Side-chain changes at the interface between a nanobody and a DUF6894 protein

The target is a DUF6894 domain-containing protein from Paracoccaceae: MSARYYFHLVDSDNFIRDDFGALAIDLADAHRAAAEIIEEFKMEQAHRYNQWHDWKLVVTDDTEQFALILPLAD

The starting binder is a 126-residue nanobody, numbered sequentially rather than by an antibody scheme: QVQLVESGGGLVQAGDSLRLSCAASGRTSSTFPMGWFRQALGKEREFVAVIRWNGASTYYTDSVKGRFTISRDNAKNTVYLQMNSLKPEDTAVYYCARWTTPAGSYRADDSDNLYWGQGTQVTVSS

Co-folded model of the target and the binder:
Amino acid sequence: MSARYYFHLVDSDNFIRDDFGALAIDLADAHRAAAEIIEEFKMEQAHRYNQWHDWKLVVTDDTEQFALILPLAD
Amino acid sequence: QVQLVESGGGLVQAGDSLRLSCAASGRTSSTFPMGWFRQALGKEREFVAVIRWNGASTYYTDSVKGRFTISRDNAKNTVYLQMNSLKPEDTAVYYCARWTTPAGSYRADDSDNLYWGQGTQVTVSS
């Protein structure tokens, strides 16, 4: 069964909330989506590295419990 | 750079249907949200619909639920808005939008977080 996961961007000072969410088959599927999102963000936003290098992608379920925390920079 | 080109607007009668298209260029990815906003004369631009990467992850403003359907064709980098049972209150300029982050909000726009199309006029007469 699929569930809705939310893909937030955070650093120590900021929280950009994902209001929309996205359906994923399960947590493993949400993790694959998150990794793809990070790679595409890094490619598109490389010129702004100093602004986002400390950010993390925080994936939550519909109860706002943290499911994944992935740094954007390696 | 992302460029968005809308098409499909026009003048129709109440109860008619229209299908808007938004062709995206400059990116081949579908992982960031894409969607539609609209702005009626004298009003603020408002969120209409959004679609995520897998095509099944959609969200609609309440006034269009059940009448509008957003979809995407990833091979063509194109997002569609099927608008059925149109009402005079749907009259607006419809803007395609693409978020620059994976996180997005359906609340009032933040131009630093969105790429916009030029807009296409939809006019629904009684």
């Amino acid at each position: 069964m699929s569930a809705r996961y939310y893909f937030h961007l955070v650093d120590s000072d900021n929280f950009i909330r994902d209001d929309f969410g996205a359906l994923a088959i399960d947590l493993a599927d949400a993790h694959r989506a998150a990794a793809e999102i990070i790679e595409e963000f890094k490619m598109e936003q490389a010129h702004r590295y100093n602004q986002w290098h400390d950010w993390k992608l925080v994936v939550t379920d519909d109860t706002e419990q943290f499911a994944l925390i992935l740094p954007l920079a390696d | 750079q992302v460029q968005l080109v809308e098409s499909g607007g026009g003048l129709v009668q109440a109860g008619d249907s229209l299908r808007l298209s938004c062709a995206a260029s400059g990116r081949t990815s579908s992982t960031f949200p894409m969607g539609w906003f609209r702005q009626a004369l004298g009003k603020e631009r408002e969120f209409v619909a959004v679609i995520r990467w897998n095509g099944a992850s959609t969200y609609y403003t309440d006034s269009v639920k059940g009448r509008f359907t957003i979809s995407r064709d990833n091979a063509k980098n194109t997002v569609y808005l099927q608008m059925n049972s149109l009402k005079p209150e749907d009259t607006a300029v419809y803007y395609c939008a693409r978020w620059t982050t994976p996180a997005g909000s359906y609340r009032a726009d933040d131009s630093d977080n969105l790429y916009w199309g030029q807009g296409t006029q939809v006019t629904v007469s009684s």

The site combines a helical face (Ala33 to Glu44), strand residues including Phe7, Leu9, Ala22 and Leu23, and an acidic loop around Asp18 to Phe20. The binder's CDR1 lies along the helix, CDR2 meets the strands, and CDR3 reaches across all three elements. Every structure and effect on binding described here comes from computation, not experiment.

1. The variant is p.Phe32Gly + p.Gly104Asn + p.Tyr115Ser. Phe32 rests on target Phe41 and Glu44, Gly104 shares a backbone hydrogen bond with target Asp19, and Tyr115 grazes Glu44. After these edits, the binder is predicted to bind more loosely. No reliable pose emerges. Asparagine may crowd the acidic loop, or the loss of aromatic surface may matter. The starting design remains the running best.

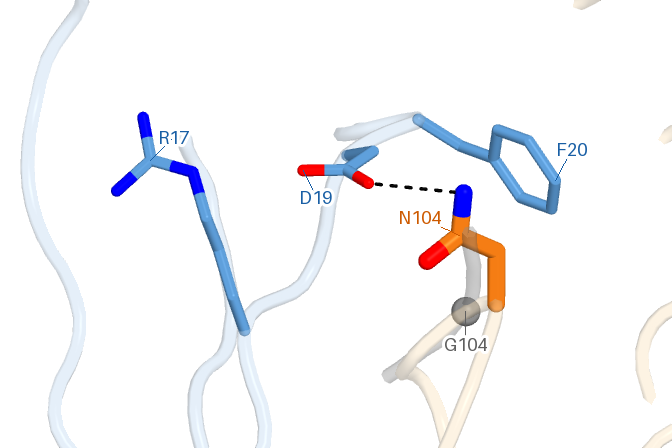
The p.Gly104Asn edit near target Arg17, Asp19 and Phe20, with the old side chain gray, the new one orange and target residues blue. The close-ups each come from a single predicted structure, whose polar contacts are dashed; the text counts only contacts that most of the models share.

2. In p.Thr100Ile + p.Thr101Phe + p.Gly104Ala, Thr100 initially skims target Phe41 and Gln45, Thr101 contacts Leu9, and Gly104 bonds to the Asp19 backbone. With these edits, the modelled binder appears to bind more tightly. Phe101 reaches target Leu9, Ile16, Phe41 and Trp55, Ala104 keeps the backbone bond and adds contact with Phe20, and Ile100 stays peripheral. An aromatic ring filling a hydrophobic patch is a plausible reason, though it is not tested alone. All three edits enter the running best.

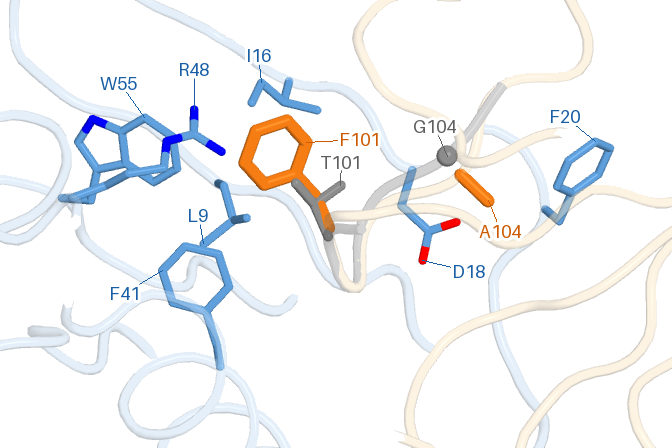
The p.Thr101Phe + p.Gly104Ala edits among target Leu9, Ile16, Phe20, Phe41 and Trp55.

3. Next comes p.Tyr59Ile + p.Ala103Ile + p.Tyr115Ser. Tyr59 lies against target Arg4 and Phe20, hydrogen-bonding to both, Ala103 sits against Ile16 and Asp18, and Tyr115 brushes Glu44 and Gln45. The combination is predicted to impair binding severely, and its placement is uncertain. Isoleucine cannot make the bonds of Tyr59 and may be too large for position 103. The running best is unchanged.

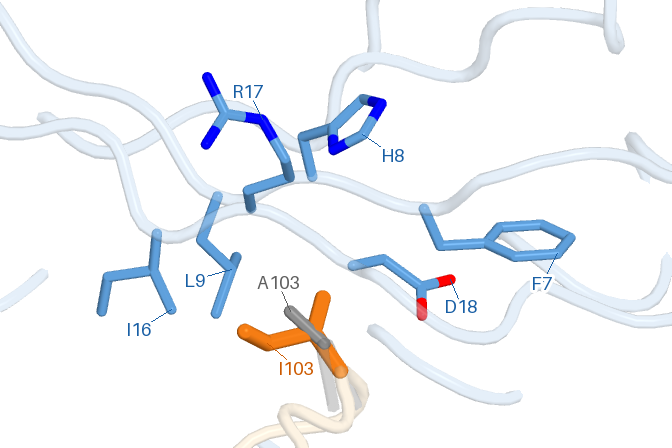
The p.Ala103Ile edit beside target Phe7, Leu9, Ile16 and Asp18.

4. The pair p.Asn54Ser + p.Ala103Ser alters an asparagine bonded to the backbone of target Leu23 and the alanine beside target Ile16 and Asp18. Within the binder, this change decreases predicted affinity. Ser103 gains hydrogen bonds to the target backbone at Phe7, Leu9 and Ile16, but the shorter Ser54 makes no lasting contact, and binder Phe101 leaves target Trp55. The new bonds may not repay these losses and the cost of burying a hydroxyl. Neither edit is kept.

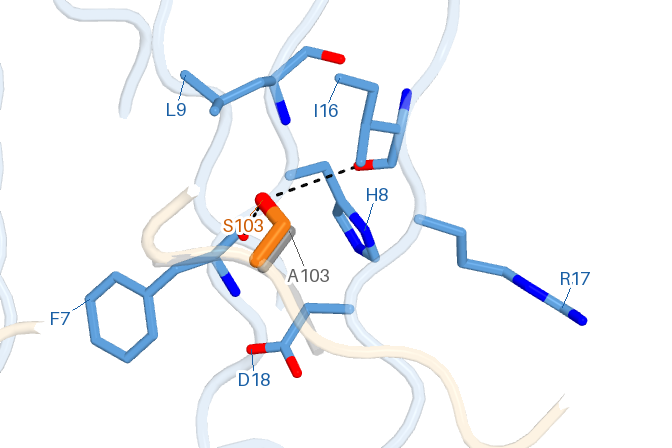
The p.Ala103Ser edit beside target Phe7, Leu9, Ile16 and Asp18.

5. In p.Ile100Thr + p.Ser105Trp, the outgoing Ile100 lightly touches target Phe41, Glu44, Gln45 and Arg48, while Ser105 hydrogen-bonds to Asp19. The expected effect on affinity is strongly detrimental, with no dependable pose. Since the starting design docks with Thr100, suspicion falls on the tryptophan, a bulky replacement for a small hydrogen-bond donor. The pair is discarded.

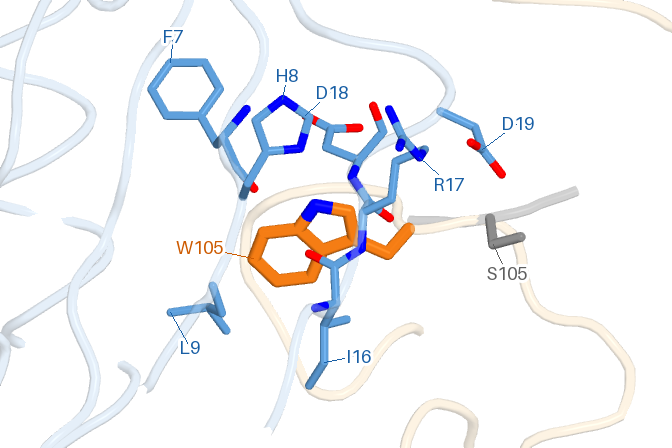
The p.Ser105Trp edit, superimposed on the earlier design's pose, near target Ile16, Arg17, Asp18 and Asp19.

6. The variant p.Pro33Asp + p.Ala56Tyr + p.Tyr106Phe replaces two residues without stable target contacts, along with Tyr106, which lies on target Asp19 and Phe20 and bonds to Asp19 through its backbone. After these edits, the binder is predicted to bind tighter. Tyr56 now covers target Leu23, Phe106 retains the packing without the bond, and Asp33 stays out of contact. Binder Ile100 settles against target Gln45, while binder Arg27 loses its salt bridge to Glu40. Burial of the leucine may contribute to the gain. This becomes the running best.

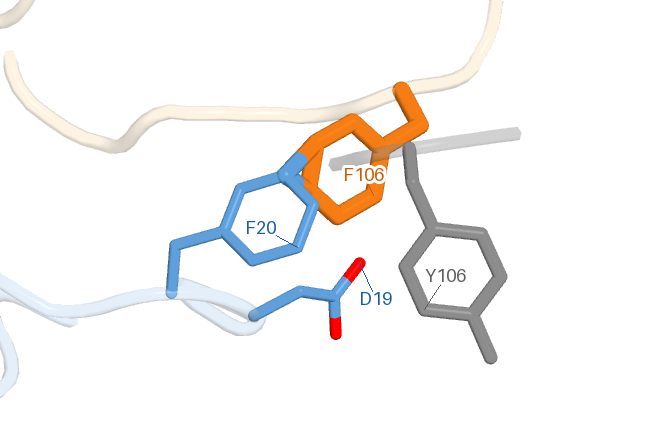
The p.Tyr106Phe edit beside target Asp19 and Phe20.

7. In p.Ser29Lys + p.Arg52Asn + p.Phe101Tyr, Ser29 initially grazes target Glu40. Arg52 forms a salt bridge with target Asp18, bonds to the Gly21 backbone and touches Ala22, while Phe101 contacts Leu9, Phe41 and Trp55. With these edits, the modelled binder appears to bind far less tightly and cannot be placed reliably. A hydroxyl may be unwelcome in the hydrophobic patch around position 101, though the other edits could also be responsible. None is retained.

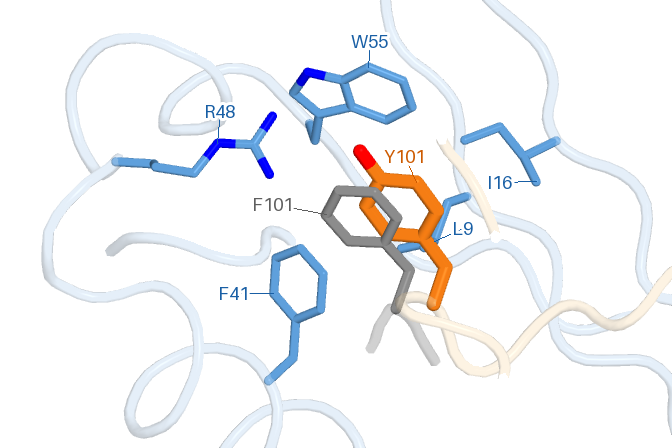
The p.Phe101Tyr edit among target Leu9, Ile16, Phe41 and Trp55.

8. The pair p.Trp53Gly + p.Tyr59Thr acts on CDR2. Trp53 spans target Phe7, Ala22, Ala33 and Ile37, and Tyr59 packs and hydrogen-bonds along Arg4, Phe20 and Gly21. These edits are predicted to impair binding greatly, leaving the pose unresolved. Glycine probably leaves a gap between strand and helix, and threonine lacks tyrosine's reach. The running best stands.

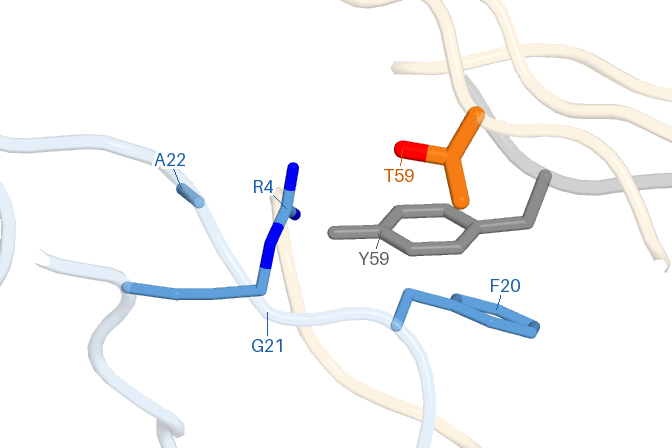
The p.Tyr59Thr edit near target Arg4, Phe20, Gly21 and Ala22.

9. The variant is p.Phe32Tyr + p.Ser57Tyr + p.Phe106Leu. Phe32 leans on target Glu40 and Phe41, Ser57 touches Ala22 and bonds to the Leu23 backbone, and Phe106 lies over Asp19 and Phe20. Within the binder, this change sharply decreases computed affinity, and no convincing pose remains. Position 57, close against the target strand, may lack room for a ring. The edits are dropped.

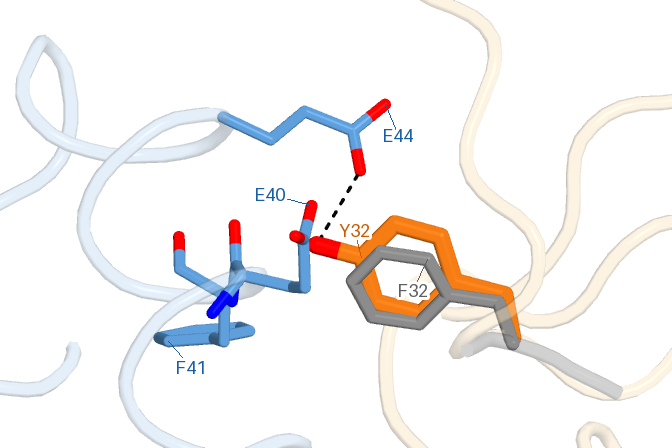
The p.Phe32Tyr edit beside target Glu40, Phe41 and Glu44.

10. In p.Trp53Leu + p.Tyr59Val + p.Phe106Trp, the original residues contact the target's Phe7 and Ile37 patch, its Arg4, Phe20 and Gly21 surface, and its Asp19 and Phe20, respectively. The expected effect on affinity is highly detrimental, and the docking is uncertain. Read alongside variant 8, this suggests that hydrophobicity alone does not replace the shape of Trp53 or the hydroxyl of Tyr59, although the edits cannot be separated. The running best holds.

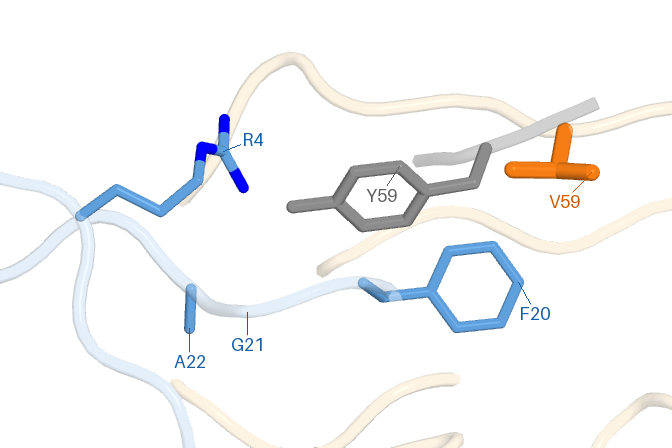
The p.Tyr59Val edit near target Arg4, Phe20, Gly21 and Ala22.

11. The pair p.Ser57Asp + p.Arg107Gly changes the serine beside target Ala22 and Leu23 and an arginine with no persistent target contact. After these edits, the binder is expected to bind tighter. Asp57 preserves the serine's contacts and adds a salt bridge to target Arg4, while Gly107 remains out of contact. Binder Phe47 and Val50 release target Phe20, and binder Arg27 regains Glu40. A compact acid beside the target's arginine is the likeliest explanation, although Gly107 could act through loop shape. Both edits join the running best.

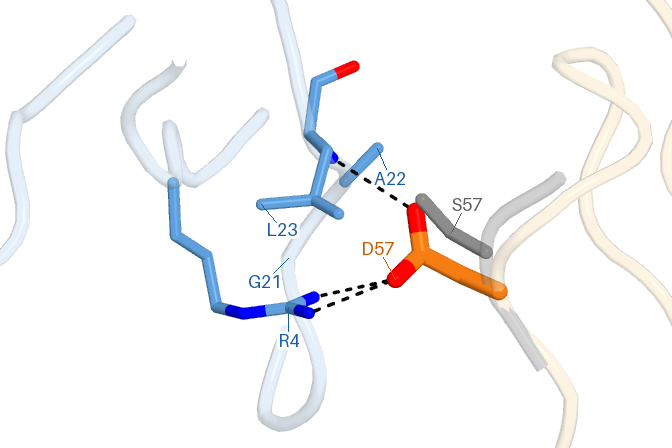
The p.Ser57Asp edit near target Arg4, Gly21, Ala22 and Leu23.

12. The variant is p.Arg27Ile + p.Phe32Ala + p.Arg52Thr. Arg27 pairs with target Glu40 and touches Met43, Phe32 rests on Glu40, and Arg52 pairs with Asp18 and bonds to the Gly21 backbone. With these edits, the modelled binder appears to bind more tightly. Both salt bridges disappear, and the new side chains make little or no contact. Instead, binder Thr28 hydrogen-bonds to target Glu40, and binder Val2 meets Glu44. Smaller residues may let CDR1 reseat on the helix, but the contacts only partly explain the gain. This becomes the running best.

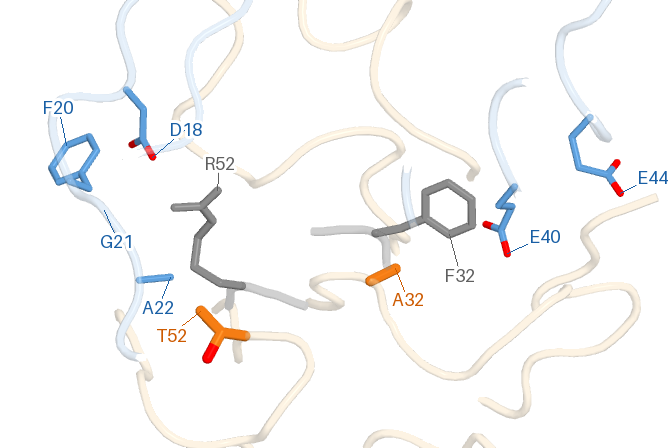
The p.Arg52Thr + p.Phe32Ala edits with target Asp18, Gly21, Ala22, Glu40 and Glu44.

13. In p.Asn54Leu + p.Phe101Val + p.Pro102Tyr, Asn54 initially bonds to the target's Leu23 backbone, Phe101 nestles among target Leu9, Ile37, Phe41 and Leu72, and Pro102 meets Phe7 and Ile37. The combination is predicted to impair binding severely and yields no trustworthy pose. Leucine cannot make the asparagine's bond, valine may underfill the patch, and tyrosine may crowd its neighbours. The edits are set aside.

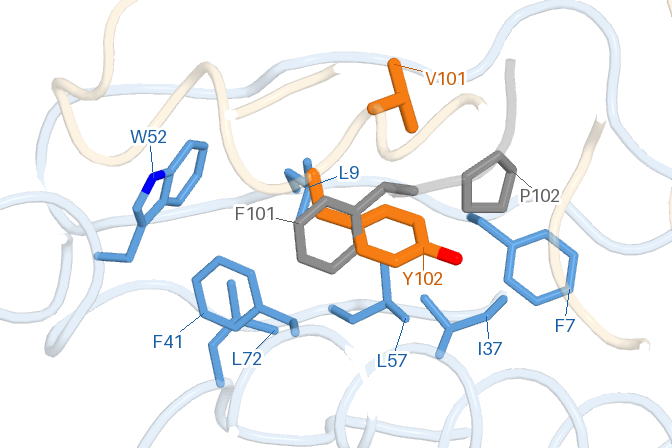
The p.Pro102Tyr + p.Phe101Val edits, superimposed on the earlier design's pose, among target Phe7, Leu9, Ile37, Phe41 and Leu72.

14. The variant is p.Ser29Asp + p.Pro102Leu + p.Tyr115Phe. Ser29 skims target Glu36 and Glu40, Pro102 sits on Phe7 and Ile37, and Tyr115 now hydrogen-bonds to Gln45. Within the binder, this change greatly decreases predicted affinity and leaves the pose in doubt. Aspartate may be repelled by the glutamates, leucine may loosen a turn held by proline, and phenylalanine lacks the tyrosine's hydroxyl. The running best is unaltered.

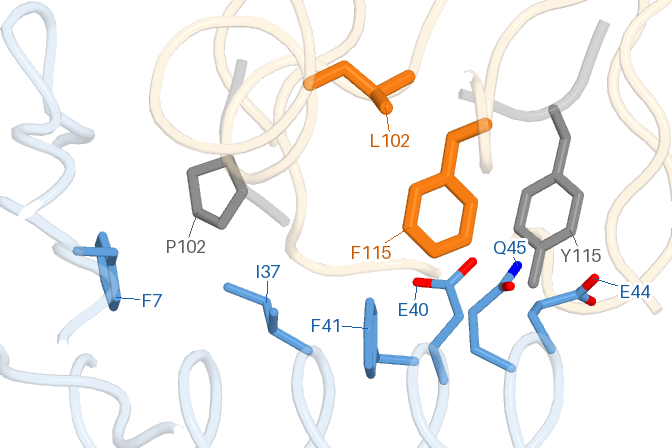
The p.Tyr115Phe + p.Pro102Leu edits with target Phe7, Ile37, Phe41, Glu44 and Gln45.

15. The pair p.Trp53Ala + p.Ile100Tyr replaces the tryptophan on target Phe7, Ala22 and Ala33 and the isoleucine on target Phe41 and Gln45. The expected effect on affinity is strongly detrimental, without a settled pose. Every smaller residue tried at position 53 accompanies a large predicted loss, which suggests that the indole matters, though tyrosine could also crowd the helix. Neither edit is adopted.

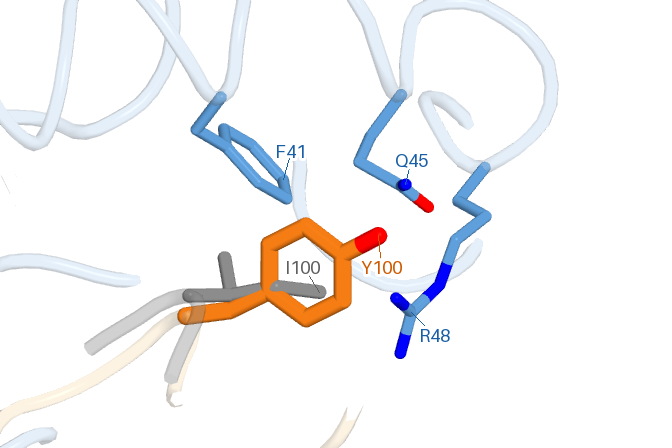
The p.Ile100Tyr edit, superimposed on the earlier design's pose, near target Phe41, Gln45 and Arg48.

16. In p.Tyr56Ala + p.Phe106Asp, the outgoing Tyr56 covers target Leu23 and Ile25, while Phe106 no longer holds a stable target contact. After these edits, the binder is predicted to bind much more loosely, with no reliable placement. Alanine would uncover the hydrophobic pair, and aspartate may disturb CDR3 or be repelled by the target's acidic loop. The running best stays.

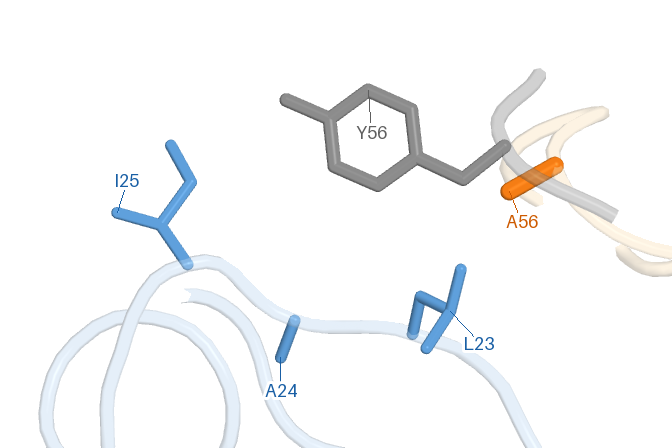
The p.Tyr56Ala edit beside target Leu23, Ala24 and Ile25.

The overall best is variant 12, which also carries the edits of variants 2, 6 and 11. It has a confidently modelled interface and is predicted to bind far better than the starting design.

Its sequence is: QVQLVESGGGLVQAGDSLRLSCAASGITSSTADMGWFRQALGKEREFVAVITWNGYDTYYTDSVKGRFTISRDNAKNTVYLQMNSLKPEDTAVYYCARWIFPAASFGADDSDNLYWGQGTQVTVSS

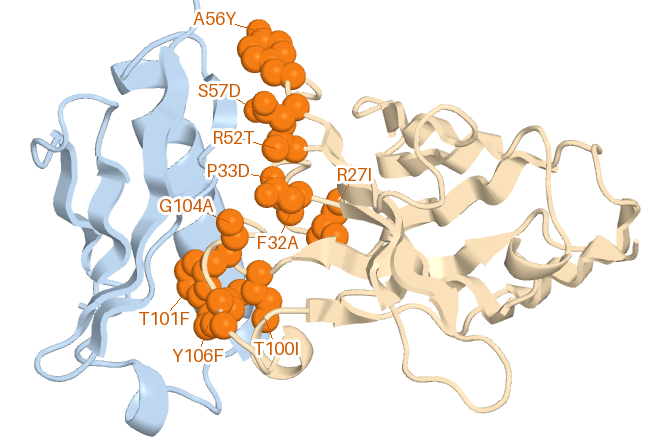
The whole final complex, with the target pale blue, the binder pale orange and side chains that differ from the start shown as orange spheres.

Because the edits come in groups, the preferences at single positions remain inferences. The predictions favor a hydrophobic core of binder Trp53, Phe101 and Pro102 against target Phe7, Leu9, Ala33, Ile37 and Phe41, flanked by binder Ile100 on Phe41 and Tyr56 over Leu23 and Ile25. Around it they favor well-placed polar groups: binder Asn54 and Asp57 at the target's Leu23 backbone, Asp57 and Tyr59 at Arg4, Thr28 and Arg98 at Glu40, Thr31 at Glu36, and Tyr115 at Gln45. Salt bridges from binder positions 27 and 52 appear dispensable, as do the ring at 32 and steady contact with the target's Asp18 to Phe20 loop. The predictions argue against shrinking the binder's aromatics at 53, 56, 59 or 101, replacing Pro102 or Asn54, putting bulky side chains at 57, 103 or 105, and placing an acid beside the target's helical glutamates.